# A minibinder against an actinomycete SDR oxidoreductase

The target was an NAD(P)-dependent oxidoreductase of the SDR family from Actinomycetota, or possibly one domain of it. Its site paired an exposed strand with a neighboring helical face.

Target sequence: MSLSHSDKTALITGATSGIGLYTARELVSAGWRVVGTARTPSQADGLLRDVPGVEVLVADFTEPESASLLISQTLDLLGQAPYALVNNAGFAAPGAIEDVESAYAAEQVRVNLFIPAELIRGFLPSMRSRGSGRIVNISSVSGRVAAPFLGWYSASKFALEALSDALRVELTGSGIHVSLVEPASFSSNIWSKAGTQLPTTGPHQKIYKKAARLVHAEYPEPTPVARVIRDAIESDSPRTRYLVGKGTGAIPYVRLLPAKMIDSFVAITFGLKRPPLLMRLLTKRSTRG

Starting minibinder, 90 residues: MADFKKKTFSLTDEVTATLFFKKRAPGKSMEDNLASVTFKNPKGRLLSSSQGPSTASAKEISDTDDEVIYSFDFKGETKEKTLTREEYEA

Backbone model:
């Protein structure tokens, strides 16, 4: 990368934990001026302690005008758009489509899709005037293959994928690059929260009860994702998509299969359907050994 | 997209504060229009910020025909800054 020292600036939304936190660390250690967002002043204090050298703006994207305020604050602070915008803030509202309240589903779409879009809109004029920039949108494998009991989350990430593809073409010849980062993630933490917030009766109660007892799965390893985000920012030829995680090589090809085959595979993966006999024998041997 | 009006104050030789105001709605108090405050050092590095009406880091304490007074709280120290009516309206 041939950027001058003063041009190495990045804004990372949702920087207080997980991928956002590790990305902030990765970029600060690489000499970037990093501005991270935190939802609360207490979380901002934590981020300042966790990443020496980071700058923190408080932004709660559930509040009206929070994105436009963040744009104004960032432009005031940096004098121009950040070189890199990392749209990482987001959340998942677990539950069957029928079990997630409409207002909560809408809020998930707003935070995961509309906020990134608004930030992009706000920074693009400055990025275009500069003739350079990096937009890195944190998606998910759930943005490539829909996940049951995360249908609203998947919808928001599918939409982010489509928006990013359209934007990338619109920016042809501009010097601004758009990358999607698609971590393979499945966290039983969403299931533990689901168990406390989901119906105790109805057609899904058995699955919700099982999920609530499994509280130990972690989010994807943040370090490999942070390194990929850094590559998307620093590379002269960033990739359009970065799938991150074991077993993701097949993800781009899944939707070429008949829907019934995809449904069966997904149902088995999420424990809604028993695996074929051979798979059961292999699984039984593994769990006993 | 909402534009924010800014007012910047030198609180000390080492700290500059910038207030961000949203467009004033009819019937709303001035405190309702204050959206955020940032505090920066002389090199332009961000020291702290707050957002939303619940912040205690900056607030309007007087609004008369002649002047507007803001109180800033930074690291436990309180500073007051006065704008004439003309400066406030600018």
């Amino acid at each position: 990368m041939s950027l001058s020292h003063s041009d190495k600036t990045a804004l990372i939304t949702g920087a207080t934990s997980g991928i956002g936190l590790y990305t902030a660390r990765e970029l600060v250690s690489a000499g970037w001026r990093v501005v991270g967002t935190a939802r609360t002043p207490s979380q901002a204090d934590g981020l300042l302690r966790d990443v020496p050298g980071v700058e923190v703006l408080v932004a709660d994207f559930t509040e009206p005008e929070s994105a436009s305020l963040l744009i104004s604050q960032t432009l005031d602070l940096l004098g121009q758009a950040p070189y890199a915008l990392v749209n990482n803030a987001g959340f998942a509202a677990p539950g069957a489509i029928e079990d997630v309240e409409s207002a909560y589903a809408a809020e998930q779409v707003r935070v995961n899709l509309f906020i990134p879009a608004e930030l992009i809109r706000g920074f693009l004029p400055s990025m275009r005037s500069r003739g350079s920039g990096r937009i890195v949108n944190i998606s998910s494998v759930s943005g490539r293959v829909a996940a049951p009991f995360l249908g609203w989350y998947s919808a928001s990430k599918f939409a982010l994928e489509a928006l990013s593809d359209a934007l990338r073409v619109e920016l042809t010849g501009s010097g601004i690059h758009v990358s999607l980062v698609e971590p393979a993630s499945f966290s039983s933490n969403i299931w533990s929260k689901a168990g406390t917030q989901l119906p105790t009766t109805g057609p899904h109660q058995k699955i919700y009860k099982k999920a609530a007892r499994l509280v130990h799965a972690e989010y994807p390893e943040p370090t490999p994702v942070a390194r990929v985000i850094r590559d998307a920012i620093e590379s002269d030829s960033p990739r359009t998509r970065y799938l991150v995680g074991k077993g993701t090589g097949a993800i781009p090809y899944v939707r070429l299969l008949p829907a019934k085959m995809i449904d069966s595979f997904v149902a088995i993966t999420f424990g809604l359907k028993r695996p074929p006999l051979l798979m059961r024998l292999l699984t039984k041997r593994s769990t006993r050994g | 997209m909402a534009d924010f009006k800014k007012k910047t104050f030198s609180l000390t030789d080492e700290v500059t504060a910038t207030l961000f105001f949203k467009k004033r709605a009819p019937g709303k108090s001035m405190e309702d229009n204050l959206a955020s405050v940032t505090f920066k050092n002389p090199k332009g590095r961000l020291l702290s910020s707050s957002q939303g009406p619940s912040t205690a880091s900056a607030k309007e304490i007087s609004d008369t025909d002649d002047e507007v007074i803001y109180s800033f709280d930074f690291k436990g120290e309180t500073k007051e800054k006065t704008l004439t009516r003309e400066e406030y309206e600018a």

The target's strand ran from Glu55 to Val58, and its helix presented Ser68, Leu69, Ser72, Gln73, Asp76 and Leu77. Every structure and binding outcome here came from computation, not experiment. Each variant carried swaps in the binder and was compared with the parent, the best design up to that point.

## The binder's sheet and the target helix

K6H/T38V/L46Y made predicted binding much weaker. In the parent, Lys6 formed a salt bridge with the target's Asp76, and Thr38 grazed target Leu57 and Gln73. Leu46, in a loop, lay against target Glu55, Val56, Leu57 and Leu77. The variant could not be placed reliably. Tyrosine may have been too bulky for the leucine's space, but no swap was isolated.

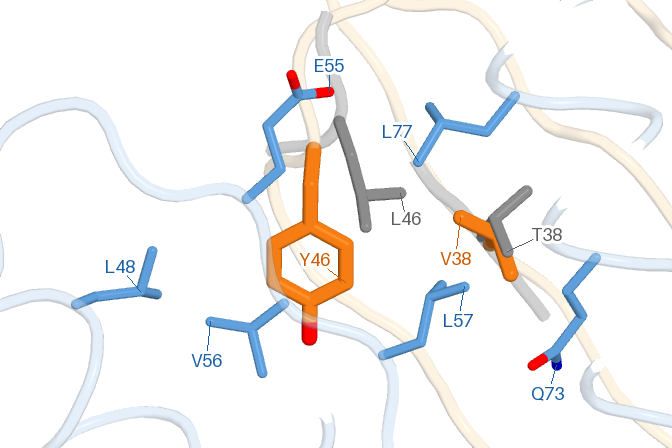
L46Y and T38V near target Glu55, Leu57, Gln73 and Leu77, with old side chains gray, new ones orange and target residues blue. In every panel, a dashed line is a polar contact in that particular model; a bond that most other predictions lack is treated as absent in the text.

For F20H/T38Y/Q51Y, modelled binding worsened sharply. Phe20, on the binder's second strand, had covered target Leu69, Ser72, Gln73 and Asp76. The smaller histidine hydrogen-bonded to Ser72 but no longer reached Asp76, while Tyr51 kept the glutamine's contacts with target Val58 and Leu69. Tyr38 hydrogen-bonded to Asp76, and binder Lys40 lost its salt bridge there. The new hydrogen bonds apparently did not repay the lost packing and charge pairing.

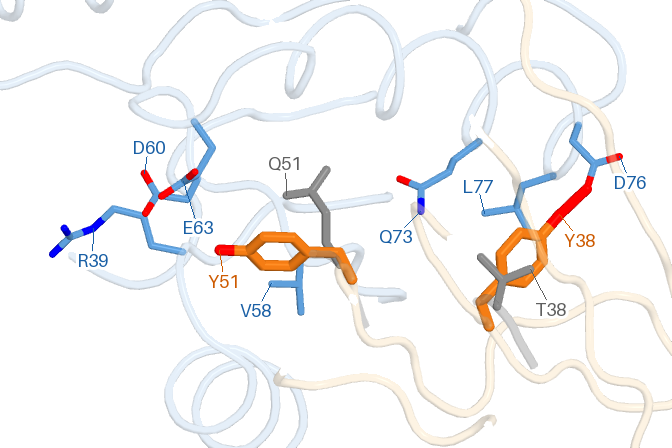
Q51Y and T38Y with target Val58, Gln73, Asp76 and Leu77.

K6R/F20P/S50G, placed in the parent, shifted predicted binding far downward, leaving no dependable model of the complex. Arginine preserved the charge that had paired with target Asp76, and Ser50 had only brushed target Gln73. Proline was the likeliest culprit, since it removed the aromatic ring and lacks the backbone NH that strands use for pairing.

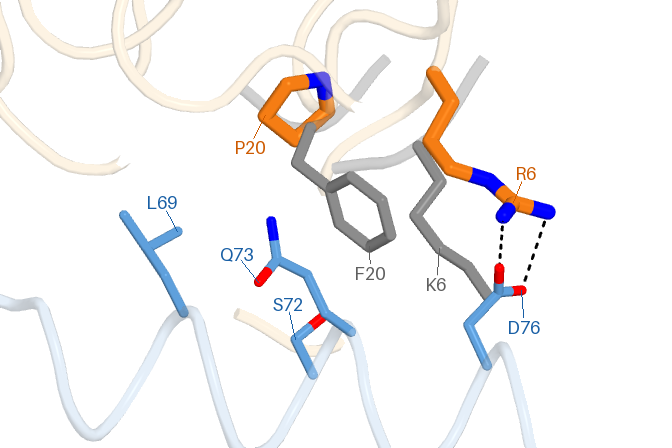
F20P and K6R beside target Leu69, Ser72, Gln73 and Asp76.

S36H/S50H gave what was likely a far poorer binder than the parent. Ser36, on the third strand, had rested on target Leu69 and hydrogen-bonded to Gln73, which Ser50 also skimmed. No clear binding arrangement emerged, perhaps because two rings could not fit where two serines had been.

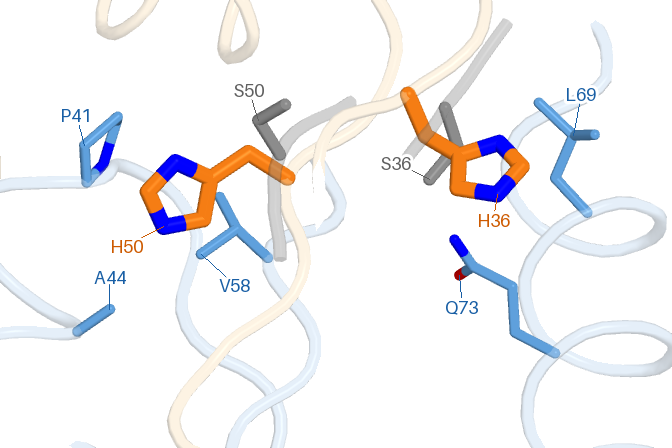
S36H and S50H near target Val58, Leu69 and Gln73.

All told, the F20A/S36N/Q51L variant was predicted to bind more weakly. Ala20 lost the phenylalanine's hold on the target helix, and Asn36 only grazed Gln73. Leu51 added target Leu70 and Gln73 to its Val58 and Leu69 contacts. The binder shifted: its Leu47 and Ser48 engaged target Leu48 and Val56, respectively, while its Phe4 left the helix. Those gains seemingly could not replace the aromatic packing.

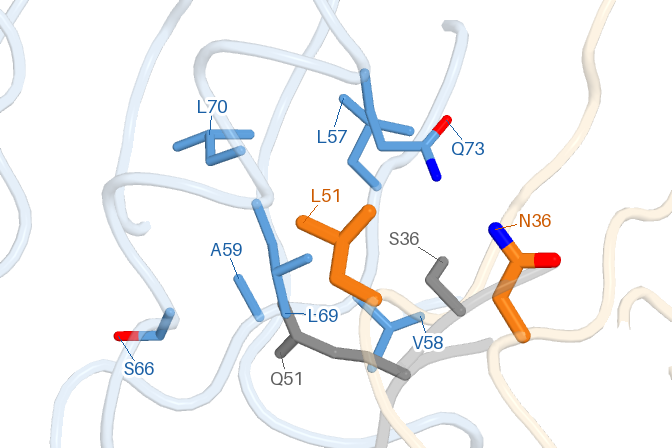
Q51L and S36N with target Val58, Leu69, Leu70 and Gln73.

## The binder's loops and charged contacts

F4Q/K40G/R45Q made computed binding far weaker, and the binder's position became uncertain. Phe4 had covered target Ser68, Leu69 and Ser72. Lys40 had paired with target Asp76 and lain against Leu77. Arg45, although close to the target's like-charged Arg33, had bonded to Glu55 and the Gly53 backbone. Removing a ring and both positive charges plausibly weakened several footholds at once.

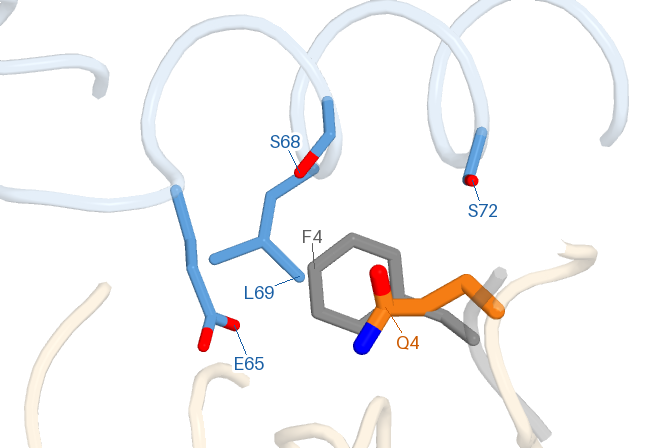
F4Q beside target Glu65, Ser68, Leu69 and Ser72.

With F4Y/S36M/Q51L, predicted binding deteriorated severely. Tyrosine added a hydroxyl to the ring facing target Leu69, methionine removed the hydroxyl bonded to target Gln73, and leucine replaced a polar side chain over target Val58. No trustworthy complex resulted. Q51L had already appeared in a variant that did dock, casting more suspicion on the other swaps.

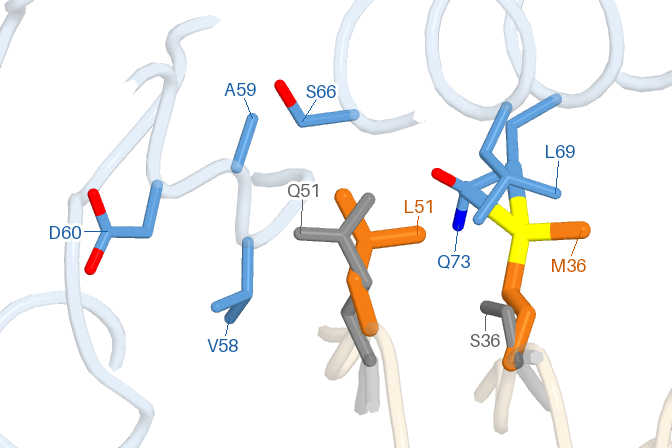
Q51L and S36M near target Val58, Leu69 and Gln73.

K6Y/R45S/L46V moved expected binding steeply in the unfavorable direction, with no convincing placement on the target. The swaps removed the charges paired with target Asp76 and Glu55 and shortened the side chain that had reached target Leu57 and Leu77. Valine, though hydrophobic, may have lacked the necessary reach.

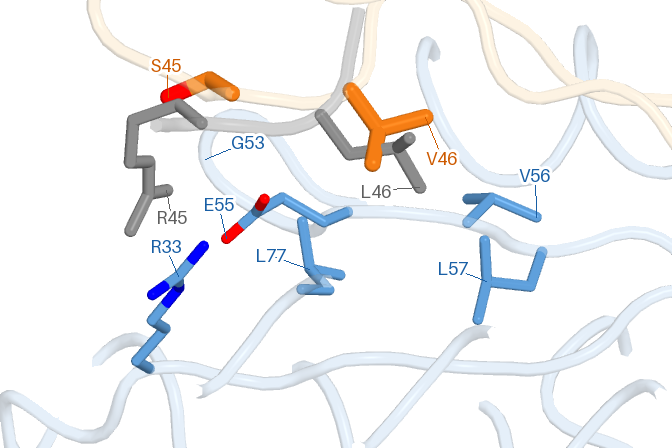
L46V and R45S with target Arg33, Glu55, Leu57 and Leu77.

K40I/G44L/Q51A was likely a much poorer binder than the parent, and its docking remained unresolved. Isoleucine could not pair with target Asp76, and alanine offered less surface to target Val58 and Leu69. Binder Gly44 had hydrogen-bonded through its backbone to target Arg33, possibly in a loop shape that leucine adopts poorly.

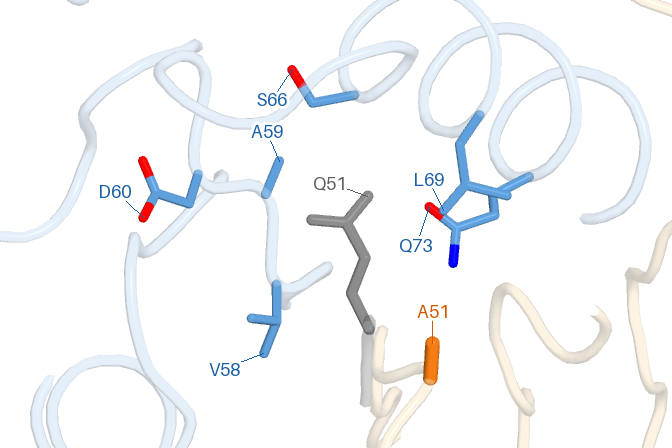
Q51A, with the variant laid onto the earlier design's pose, near target Val58, Leu69 and Gln73.

## Asp76 and the target's exposed strand

Overall, the K6H/S48T variant was predicted to bind more strongly, and it became the parent. His6 only brushed target Asp76, giving up the lysine's salt bridge, and neither serine nor threonine at binder position 48 held a steady contact. Binder Phe4, Leu46 and Ser49 also lost their contacts with target Ser72, Val56 and Val58, respectively. The contacts did not explain the gain.

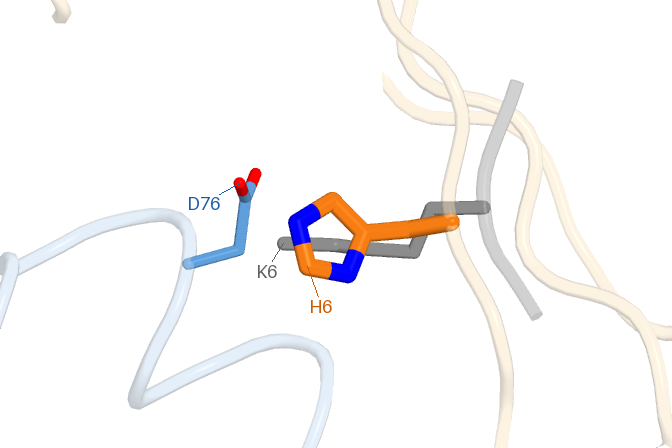
K6H beside target Asp76.

T12E/P53Q/T55N made modelled binding stronger, and all three swaps were carried forward. Binder positions 12 and 53 had no lasting target contact before or after. Thr55, on the fourth strand, had none either, but Asn55 hydrogen-bonded to the backbone of target Val56 and Val58 and lay against Leu57 and Val58. An amide can both donate and accept hydrogen bonds, which suits an exposed strand edge and made this swap the likeliest contributor.

Elsewhere, binder Lys22 and Leu34 met target Glu65, and Leu34 also reached Leu69. Binder Ala35 left Leu69, and Gln51 left Val58.

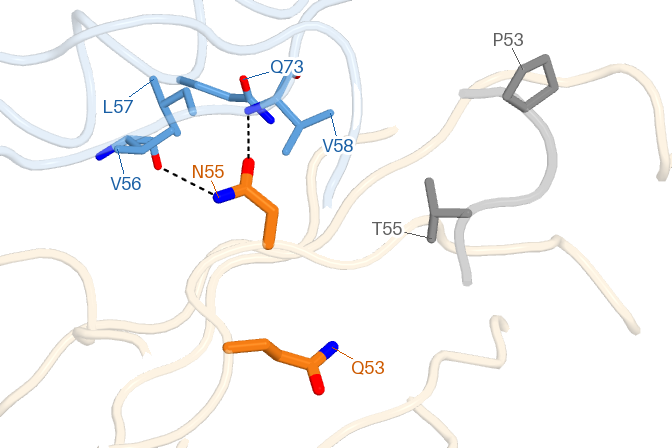
T55N and P53Q, with the old binder laid onto the new pose, near target Val56, Leu57 and Val58.

In the case of L46M/T48I/N55D, computed binding worsened. Met46 kept the leucine's contacts and added target Val56, Ile48 stayed peripheral, and binder Asp3 gained a backbone bond to target Ser68. Asp55 retained the hydrogen bond to target Val58 but lost the one to Val56, along with the asparagine's packing. A charged group that only accepts hydrogen bonds may have suited this strand less well.

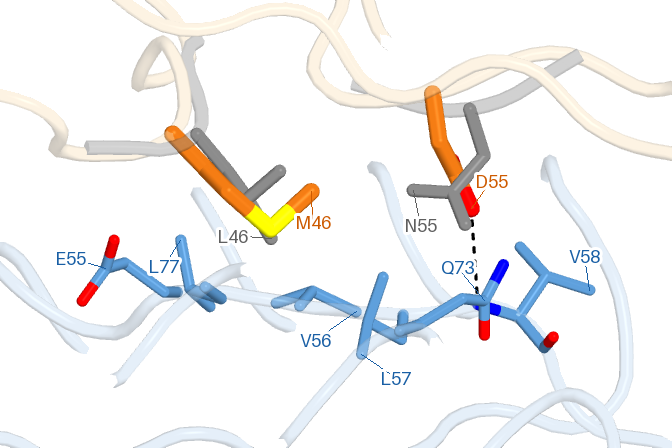
L46M and N55D with target Glu55, Val56, Leu57, Val58 and Leu77.

Introducing L46D/L47M shifted predicted binding heavily for the worse. Asp46 gained a hydrogen bond to the target's Val56 backbone but stopped packing on Leu57, and Met47 lost a faint contact with target Leu48. Despite new contacts from binder Lys40 and Thr48, binder Gly44 lost its bond to target Arg33, and Ser54 and Asn55 lost theirs to Val56. A carboxylate beside target Glu55 and Leu77 probably brought both repulsion and a cost for shedding water.

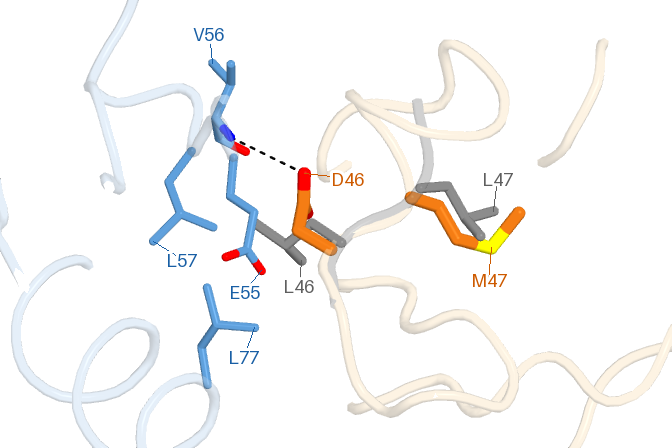
L46D and L47M near target Glu55, Val56, Leu57 and Leu77.

## The N-terminus and the rim around Glu65

M1I/K22L was likely on par with the parent and was not kept. Ile1 reached target Ser68 and Arg121, where methionine had made no stable contact, and binder Ala2 engaged Glu65 and Ser68. Leu22, however, gave up the lysine's salt bridge with Glu65. The gains and the loss may have cancelled.

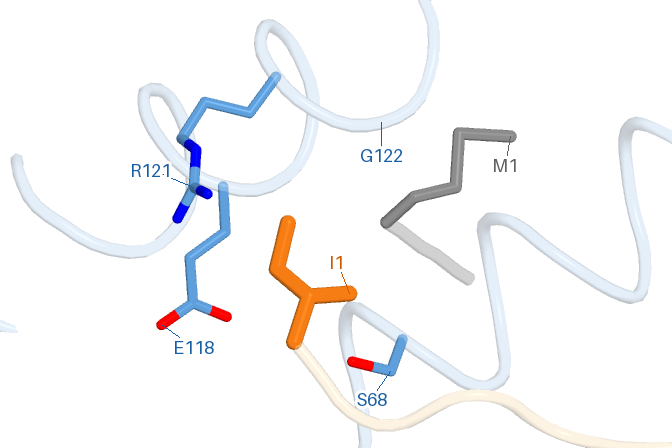
M1I, with the old binder laid onto the new pose, near target Ser68 and Arg121.

Taken together, A2V/L46Y/S49A was predicted to bind far more weakly, and no credible complex formed. Ala2 had only skimmed target Ser68, and Ser49 had done likewise at target Asp45 and Leu48. Leu46 had been much more engaged, so suspicion again fell on tyrosine's fit against target Leu57 and Leu77.

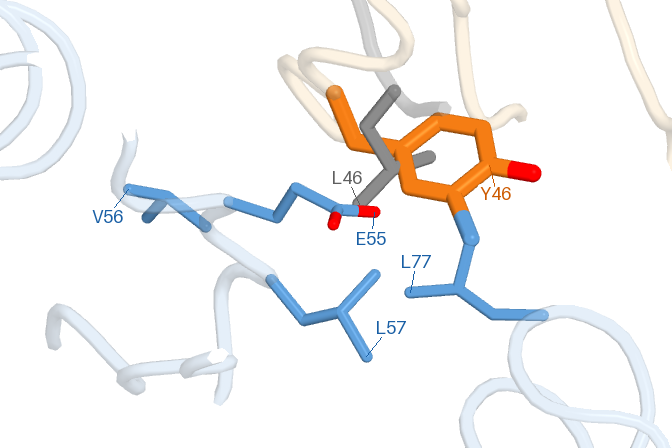
L46Y beside target Glu55, Val56, Leu57 and Leu77.

A2I/L34F made little difference to expected binding, so the parent stayed. Ile2 gained packing on target Ser72 and Leu75, while Phe34 kept Glu65 but lost Leu69. Binder Asp3 approached the like-charged Glu65, and Asn55 lost its bond to target Val56. The extra terminal packing appeared to bring no net benefit.

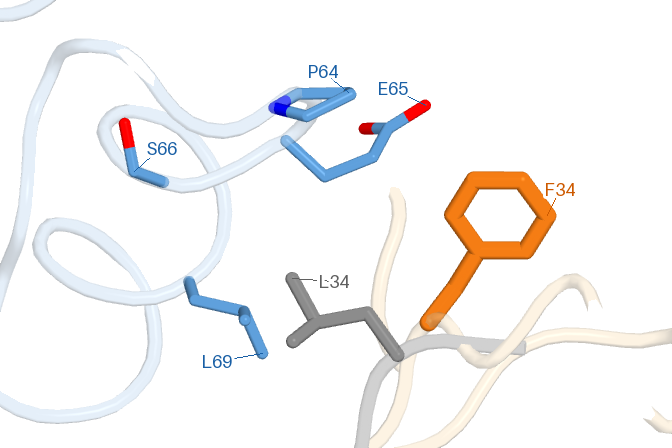
L34F with target Pro64, Glu65 and Leu69.

For H6K/L34M/S57P, predicted binding improved, and the swaps were kept. Lys6 restored the salt bridge with target Asp76, Met34 touched Glu65 but no longer Leu69, and binder position 57 remained without steady contact. Binder Ser49 gained a hydrogen bond to target Asp45, while Arg45 stopped packing on target Arg33 and Asn55 lost its Val56 bond. The salt bridge may have helped, but its earlier loss had also accompanied an improvement, so its contribution remained uncertain.

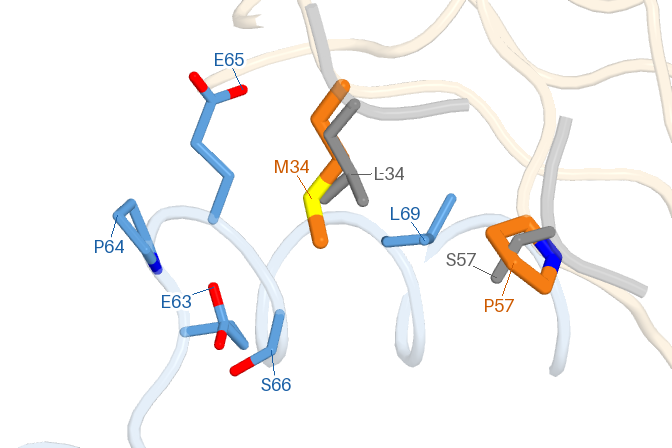
L34M and S57P near target Pro64, Glu65 and Leu69.

## What the target wanted from a binder

The H6K/L34M/S57P variant was the best overall, with a confidently modelled interface and far better predicted binding than the start. Its net changes were T12E/L34M/S48T/P53Q/T55N/S57P.

Final sequence: MADFKKKTFSLEDEVTATLFFKKRAPGKSMEDNMASVTFKNPKGRLLTSSQGQSNAPAKEISDTDDEVIYSFDFKGETKEKTLTREEYEA

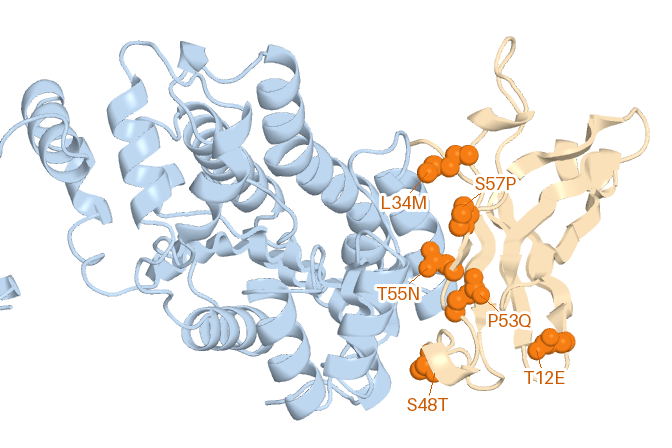
The whole final complex, with the target pale blue, the binder pale orange and side chains that differ from the start as orange spheres.

Because swaps always came in groups, the preferences at single positions were inferences. On the target helix, the predictions favored phenylalanine at binder positions 4 and 20, together covering Ser68 through Asp76, and small polar Ser36 and Thr38 against Gln73. On the target strand, they favored binder Leu46 against Leu57 and Leu77, and a neutral amide, Asn55, bonded to the Val58 backbone. Binder Gly44 and Ser54 added hydrogen bonds to target Arg33 and Val56.

Around this core, the best model matched acidic target residues with positive binder side chains: Lys40 and Lys6 at Asp76, Arg45 at Glu55, and Lys22 and Lys28 at Glu65. Of these, Lys6 and Lys22 appeared replaceable.

The predictions argued against replacing either phenylalanine, enlarging Ser36, removing the charge of Lys40 or Arg45, or putting aspartate at binder position 46 or 55. Every variant that replaced Leu46, whether with a larger, smaller or more flexible side chain, was also predicted to bind more weakly.